# Variants of a minibinder against an ABM domain-containing protein

The target was an ABM domain-containing protein from the Terrabacteria group.

Target sequence: MNKDKKMTHTSMAYFSCKEGMGEVLLPAVLEGLTETRAFEGNLSIHTFVDQDNSDRIILWEQWATRENYEAYLHWRVETGMIEGLTPFLTEPPQFTHLEPKD

Starting binder sequence: QEEEKKKRKFRLYEIFLKYLIRLIRLNRAILAFRRGGKVLGDDGPKTLTPEEAKEYEEEAEELKKKIAETKKEIEQ

All structures and binding effects described here were computed, and none was measured in an experiment.

1. The L23M/R35I variant showed poorer predicted binding than the starting design, which served as the first template. In the binder's first helix, L23 had rested against target M81, while R35 had no steady partner. The variant could not be placed reliably on the target, so its contacts offered no explanation.

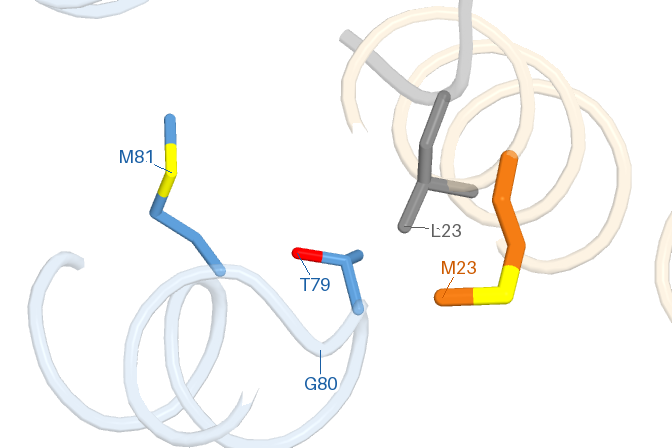
Close-up of L23M near target T79, G80 and M81, with the old side chain gray, the new one orange and target residues blue. Here and below, any dashes link polar atoms that lie close in one sampled model; the text follows the consensus of the predictions, so the two can differ.

2. It would seem that L17E/L20V left predicted affinity far lower. Both leucines sat in the first helix, L17 against target F88 and L20 against target M81 and G84. No dependable binding pose emerged. Burying a charged glutamate beside an aromatic ring may have been costly, though the edits were not tested separately.

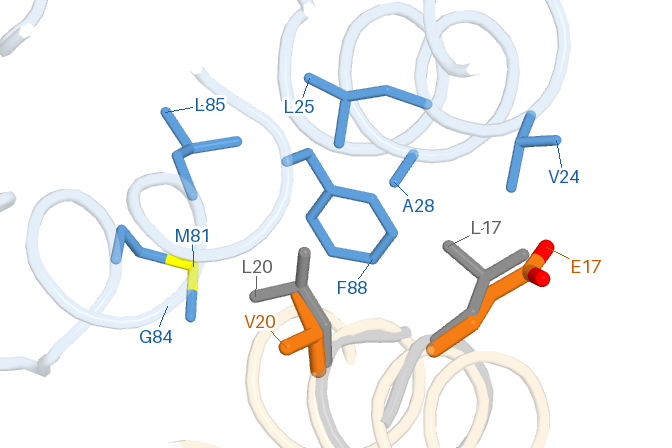
L17E/L20V laid onto the template's pose, with target V24, L25, A28, M81, G84 and F88.

3. L17Y/L23E was flagged in prediction as probably much looser than the template. The leucines had made nonpolar contacts with target F88 and M81, respectively, and the variant's position was uncertain. A bulky phenol and a carboxylate could each have been a poor substitute against these greasy side chains.

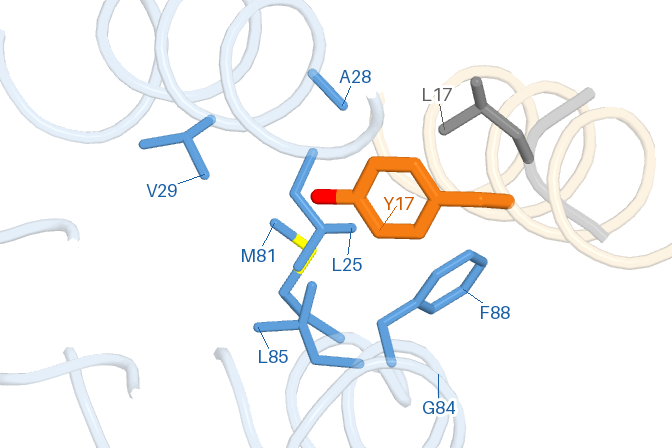
L17Y among target L25, A28, M81, L85 and F88.

4. The L23K/I67T variant showed weaker modelled binding. K23 gave up the leucine's contact with target M81, and T67, in the second helix, lost a faint touch on target G84. Binder N27 also lost its packing and backbone hydrogen bond with target T79, suggesting that the disturbance spread beyond the edited sites.

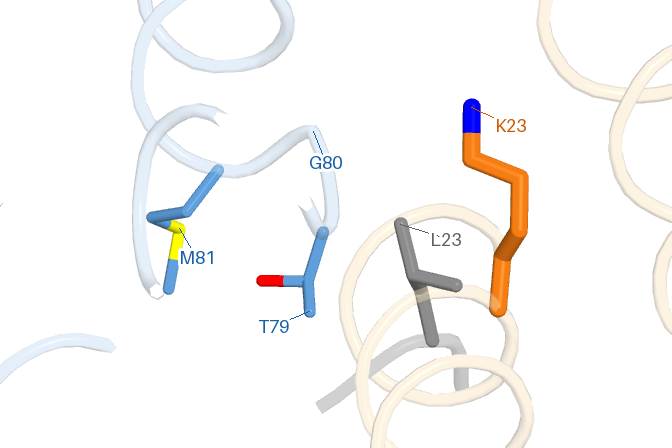
L23K beside target T79, G80 and M81.

5. Y13K/I74M appeared to leave computed affinity much lower. Y13, in the first helix, had lain against target M21, P87 and F88, hydrogen bonding to target K18 and the P87 backbone. I74, in the second helix, had no stable contact. The variant found no reliable pose, and removal of the well-connected tyrosine seemed the likelier cause.

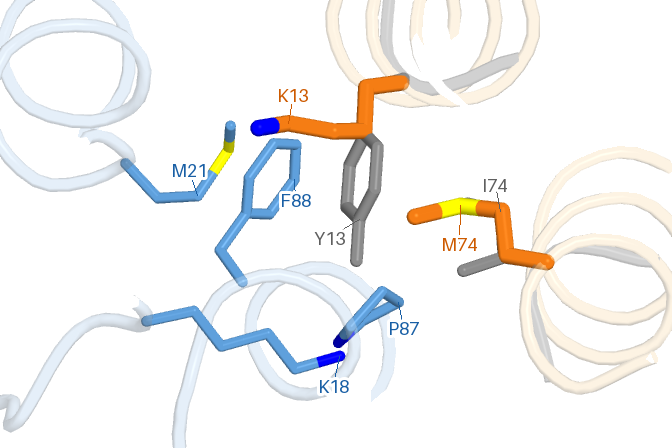
Y13K/I74M laid onto the template's pose, with target K18, M21, P87 and F88.

6. The F10Y/I21M variant showed better predicted binding and became the template. Early in the first helix, F10 had only grazed target M21, whereas Y10 settled against target loop residues G20 and M21. The binder's new M21 kept the isoleucine's contact with target A28 and also reached target M81, as a longer, flexible side chain can. Either gain in packing could have helped.

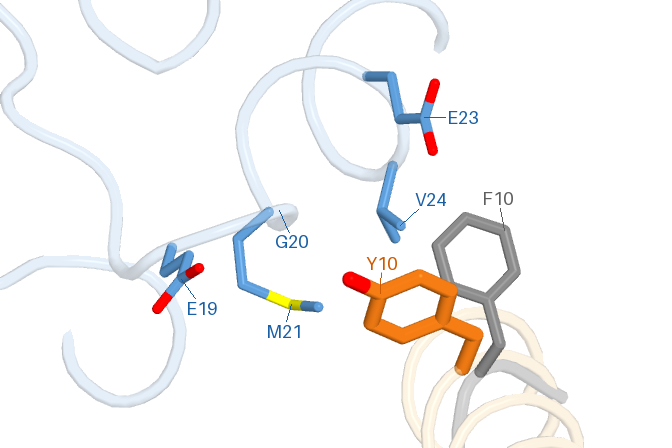
F10Y near target G20, M21, E23 and V24, with the old binder laid onto the new pose.

7. It would seem that E14K/R25Y left predicted affinity about where it was, and the template was kept. Binder position 14 merely brushed target V24 with either charge. Y25 lost the arginine's salt bridge to target E31, while binder Y10 gained contact with target V24. The bridge may have been worth little, or the changes may have cancelled.

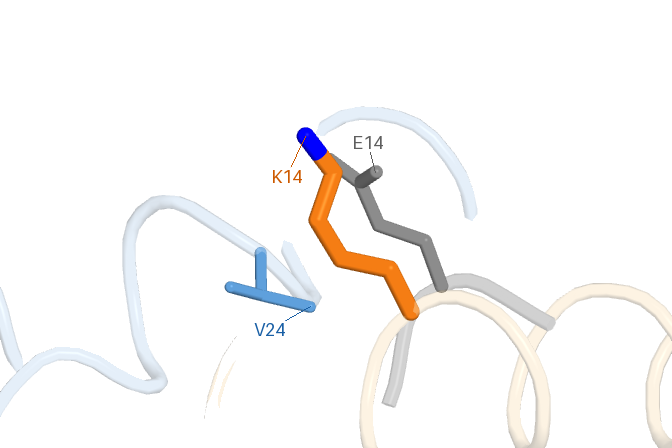
E14K next to target V24.

8. F16Y/L17H was predicted to be probably far looser than the template. Y16 kept the contacts with target P87 and F88 and added a hydrogen bond to the target's G84 backbone. However, L17 in this template had nestled among target V24, L25, A28 and F88, and H17 retained only A28. The lost nonpolar packing plausibly outweighed the new bond.

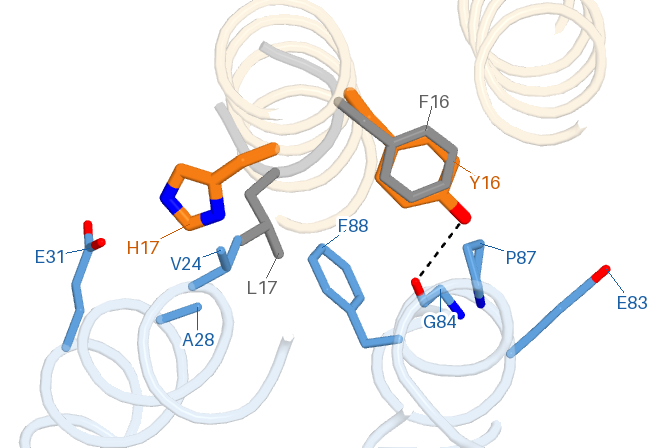
F16Y/L17H with target V24, A28, G84, P87 and F88.

9. The F16L/I24N variant showed far better predicted binding and was carried forward as the template. L16 covered target P87 and F88 as the phenylalanine had. Farther along the first helix, I24 had leaned on target T79, G80 and M81; N24 stayed against M81 and hydrogen bonded to both the backbone and side chain of T79. Binder Y10 also gained a hydrogen bond to target E23 and contact with target V24. A small amide may have suited the polar groups at the end of the target helix, but neither edit could be credited alone.

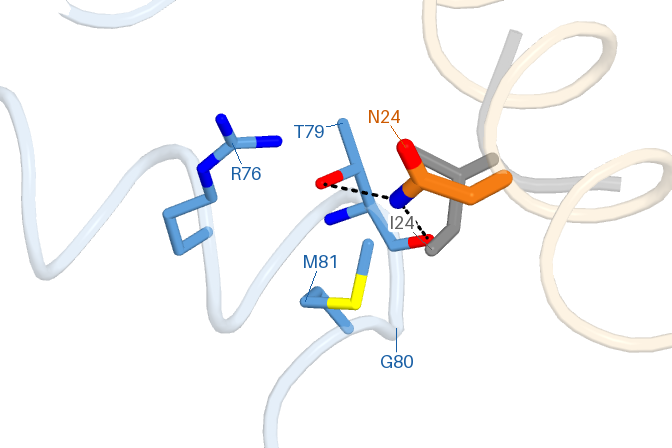
I24N with target R76, T79, G80 and M81.

10. Y13D/N24S appeared to leave modelled affinity lower. D13 still touched target M21 and F88, and S24 still touched target M81, but the hydrogen bonds from position 24 to target T79 disappeared. Serine may have been too short to make them. Other contacts rearranged too, with binder L16 leaving target P87 and binder M21 moving from target A28 to G84 and L85.

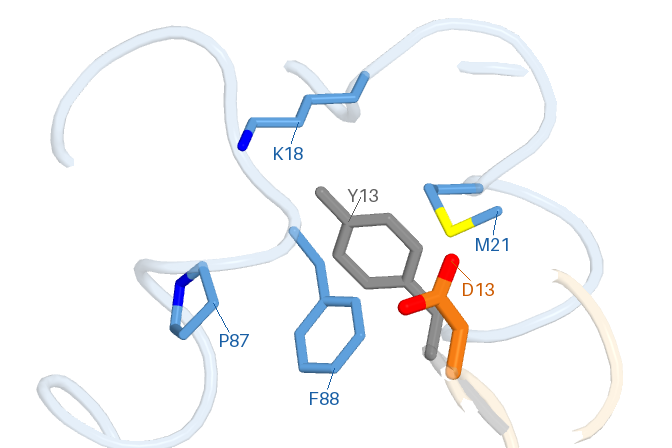
Y13D with target K18, M21, P87 and F88.

11. L16K/L17F was flagged in prediction as probably much looser than the template. K16 lost the leucine's hold on target P87 and F88. F17 kept target A28 but traded V24, L25 and F88 for M81, G84 and L85, and the binder shifted. A charge at one nonpolar site and extra bulk at the next may together have unseated the helix.

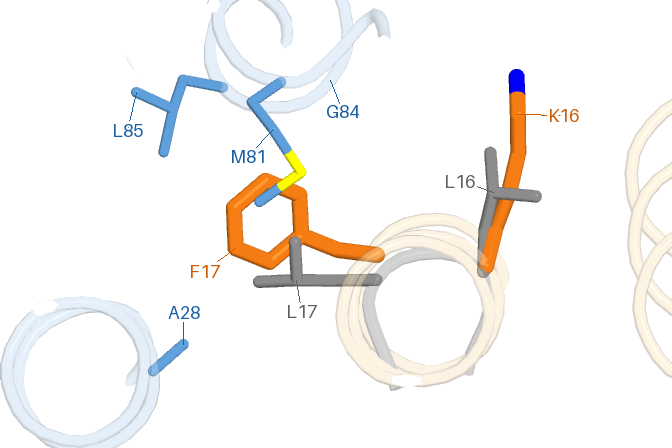
L16K/L17F with target A28, M81, G84 and L85, the old binder laid onto the new pose.

12. The R28T/L40V variant showed essentially unchanged predicted binding and was not adopted. R28, in the first helix, had contacted target E35, W75 and T79, forming a salt bridge with E35 but lying near the target's positive R76. T28 kept only W75, and V40, in a binder loop, lost marginal contact with target T34 and E35. Relief of charge repulsion may have offset the lost bridge.

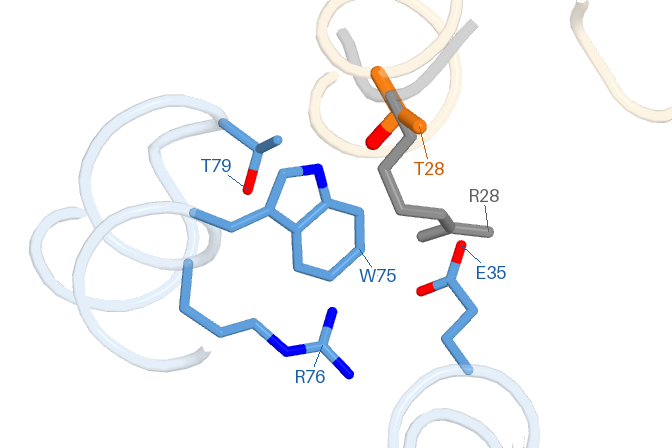
R28T with target E35, W75, R76 and T79.

13. It would seem that Y13E/N24Y left computed affinity far lower. E13 held target M21 but lost F88. Y24 hydrogen bonded to target E35 and R76 in place of T79, and binder N27 lost its grip on T79 too. The new bonds apparently could not make up for the losses around target T79 and F88.

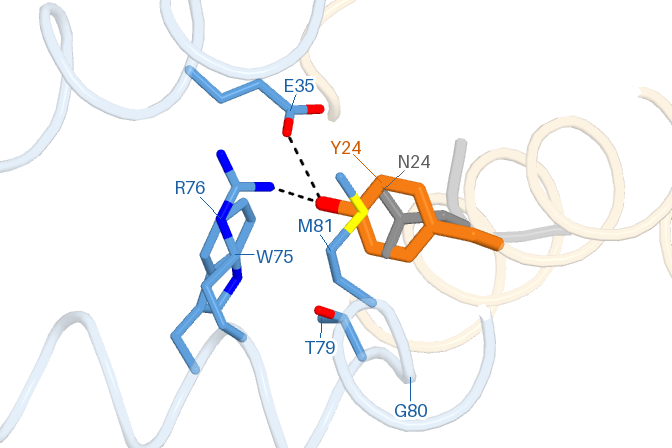
N24Y with target E35, R76, T79, G80 and M81.

14. L20V/R25Y was predicted to be probably tighter than the template, and replaced it. The smaller V20 kept target G84 but no longer reached F88, and neither residue at binder position 25 engaged the target steadily. Binder L40 gained contact with target E35, while binder N24 lost its bond to the side chain of target T79 and kept the backbone one. These contacts did not readily explain the gain.

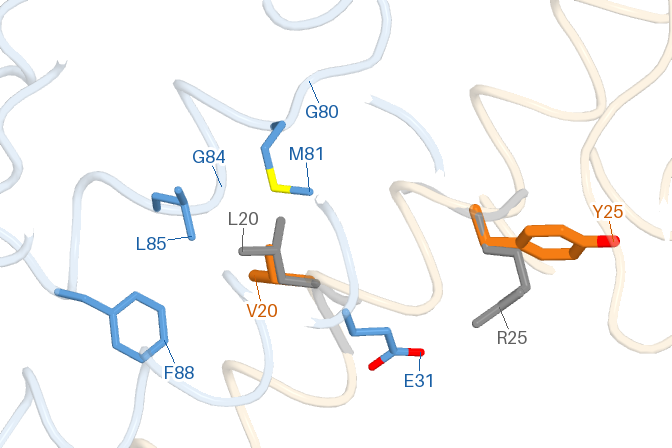
L20V/R25Y with target E31, M81, G84 and F88.

15. The E14F/L31F variant showed poorer modelled binding. F14 lost a glancing contact with target V24. Late in the first helix, F31 spread over target W75, E78 and T79, where leucine had met only E78. Yet binder N24 lost its bond to the target's T79 backbone, and binder M21 parted from target M81, so the larger ring may have displaced more useful contacts.

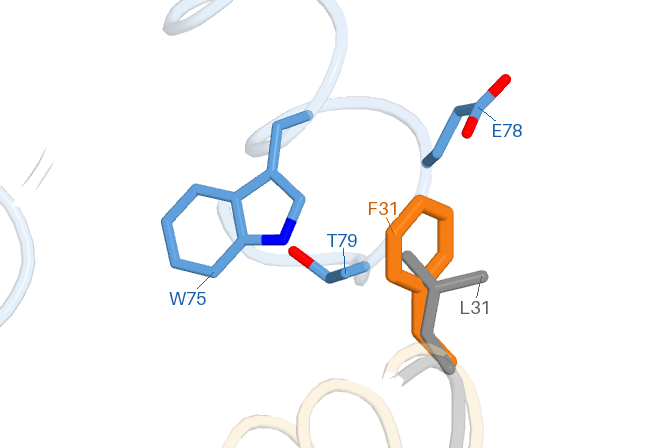
L31F with target W75, E78 and T79.

16. L16R/R28F appeared to leave predicted affinity much lower. L16 had fitted against target P87 and F88, whereas R16 only skimmed E83 and P87. F28 lay against target E35, A38, F39 and W75 without the former salt bridge, and the binder moved. As with lysine earlier, a positive charge at position 16 seemed ill suited to this nonpolar patch, though F28 may have contributed.

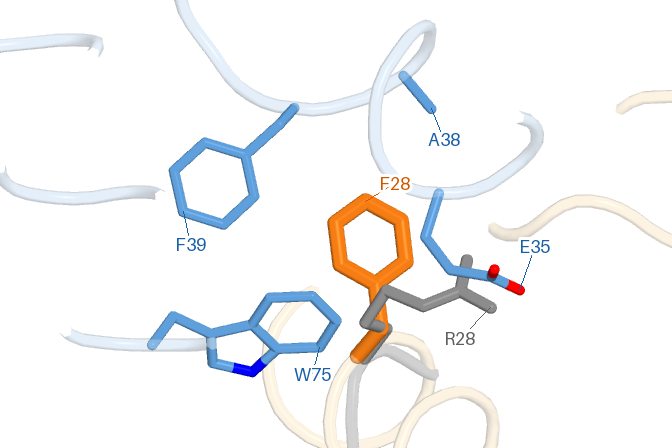
R28F with target E35, A38, F39 and W75, the old binder laid onto the new pose.

17. L17K/L31A was flagged in prediction as probably far looser than the template. K17 kept the leucine's neighbours and added a hydrogen bond to the target's V24 backbone, but presumably paid heavily for burying its charge. A31 no longer reached target E78. Binder M21 and N24 both lost target M81, and N24 also lost its backbone bond to target T79.

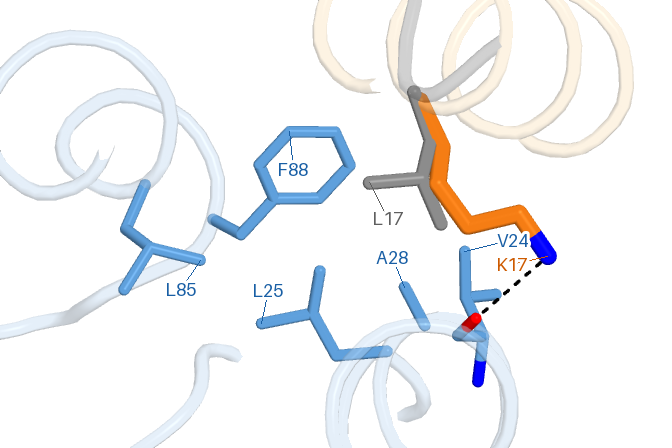
L17K among target V24, L25, A28, L85 and F88.

18. The M21W/N24F variant showed weaker predicted binding. W21 kept target A28 but lost M81. F24 stretched across target G80, M81, G84 and L85, yet its ring could not supply the asparagine's hydrogen bond to the target's T79 backbone. Broader nonpolar coverage seemed a poor exchange for those specific contacts.

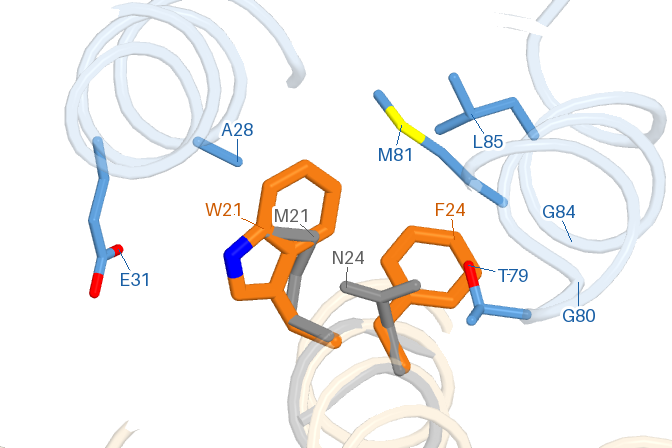
M21W/N24F with target A28, T79, G80, M81, G84 and L85.

19. It would seem that Y10K/L40V left computed affinity about where it was, so the template stood. K10 replaced the tyrosine's hydrogen bond to target E23 with a salt bridge, keeping target V24 but losing target M21. V40 lost contact with target E35. The new charge pair may have compensated for the reduced packing.

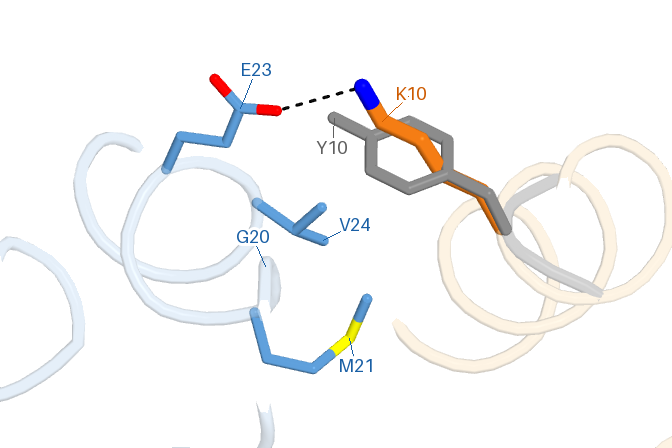
Y10K with target G20, M21, E23 and V24.

The best design overall was variant 14, which carried F10Y/F16L/L20V/I21M/I24N/R25Y. It was predicted to bind far better than the starting design, and its interface was modelled with confidence.

Final binder sequence: QEEEKKKRKYRLYEILLKYVMRLNYLNRAILAFRRGGKVLGDDGPKTLTPEEAKEYEEEAEELKKKIAETKKEIEQ

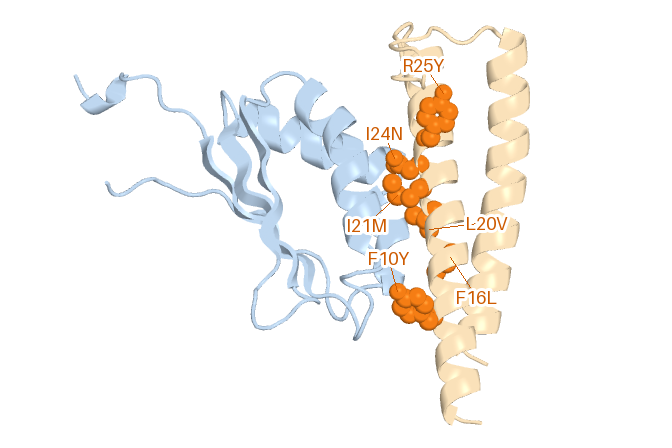
The final complex, with the target pale blue, the binder pale orange and side chains that differ from the start as orange spheres.

The predictions favored a binder whose first helix laid nonpolar side chains of moderate size against the target. Binder L17 sat among target V24, L25, A28 and F88, with binder L16 over P87 and F88, binder V20 against G84, and binder M21 spanning A28 and M81. Every variant that replaced L17 or put a positive charge at position 16 fared far worse, and those replacing L23 also fell behind.

Around this core, the predictions favored well-placed polar groups. Binder N24 and N27 hydrogen bonded to the backbone of target T79, and binder Y13 combined a bond to target K18 with packing against target M21 and F88. Binder position 10 accepted tyrosine or lysine as a partner for target E23, and positions 25, 28 and 40 tolerated some change.

The choices to avoid were charges at binder positions 13, 16 and 17, aromatic rings at 17, 21, 24 and 31, and serine at 24, even where they added contacts. Because edits always came in pairs, these preferences remained inferences about predicted binding.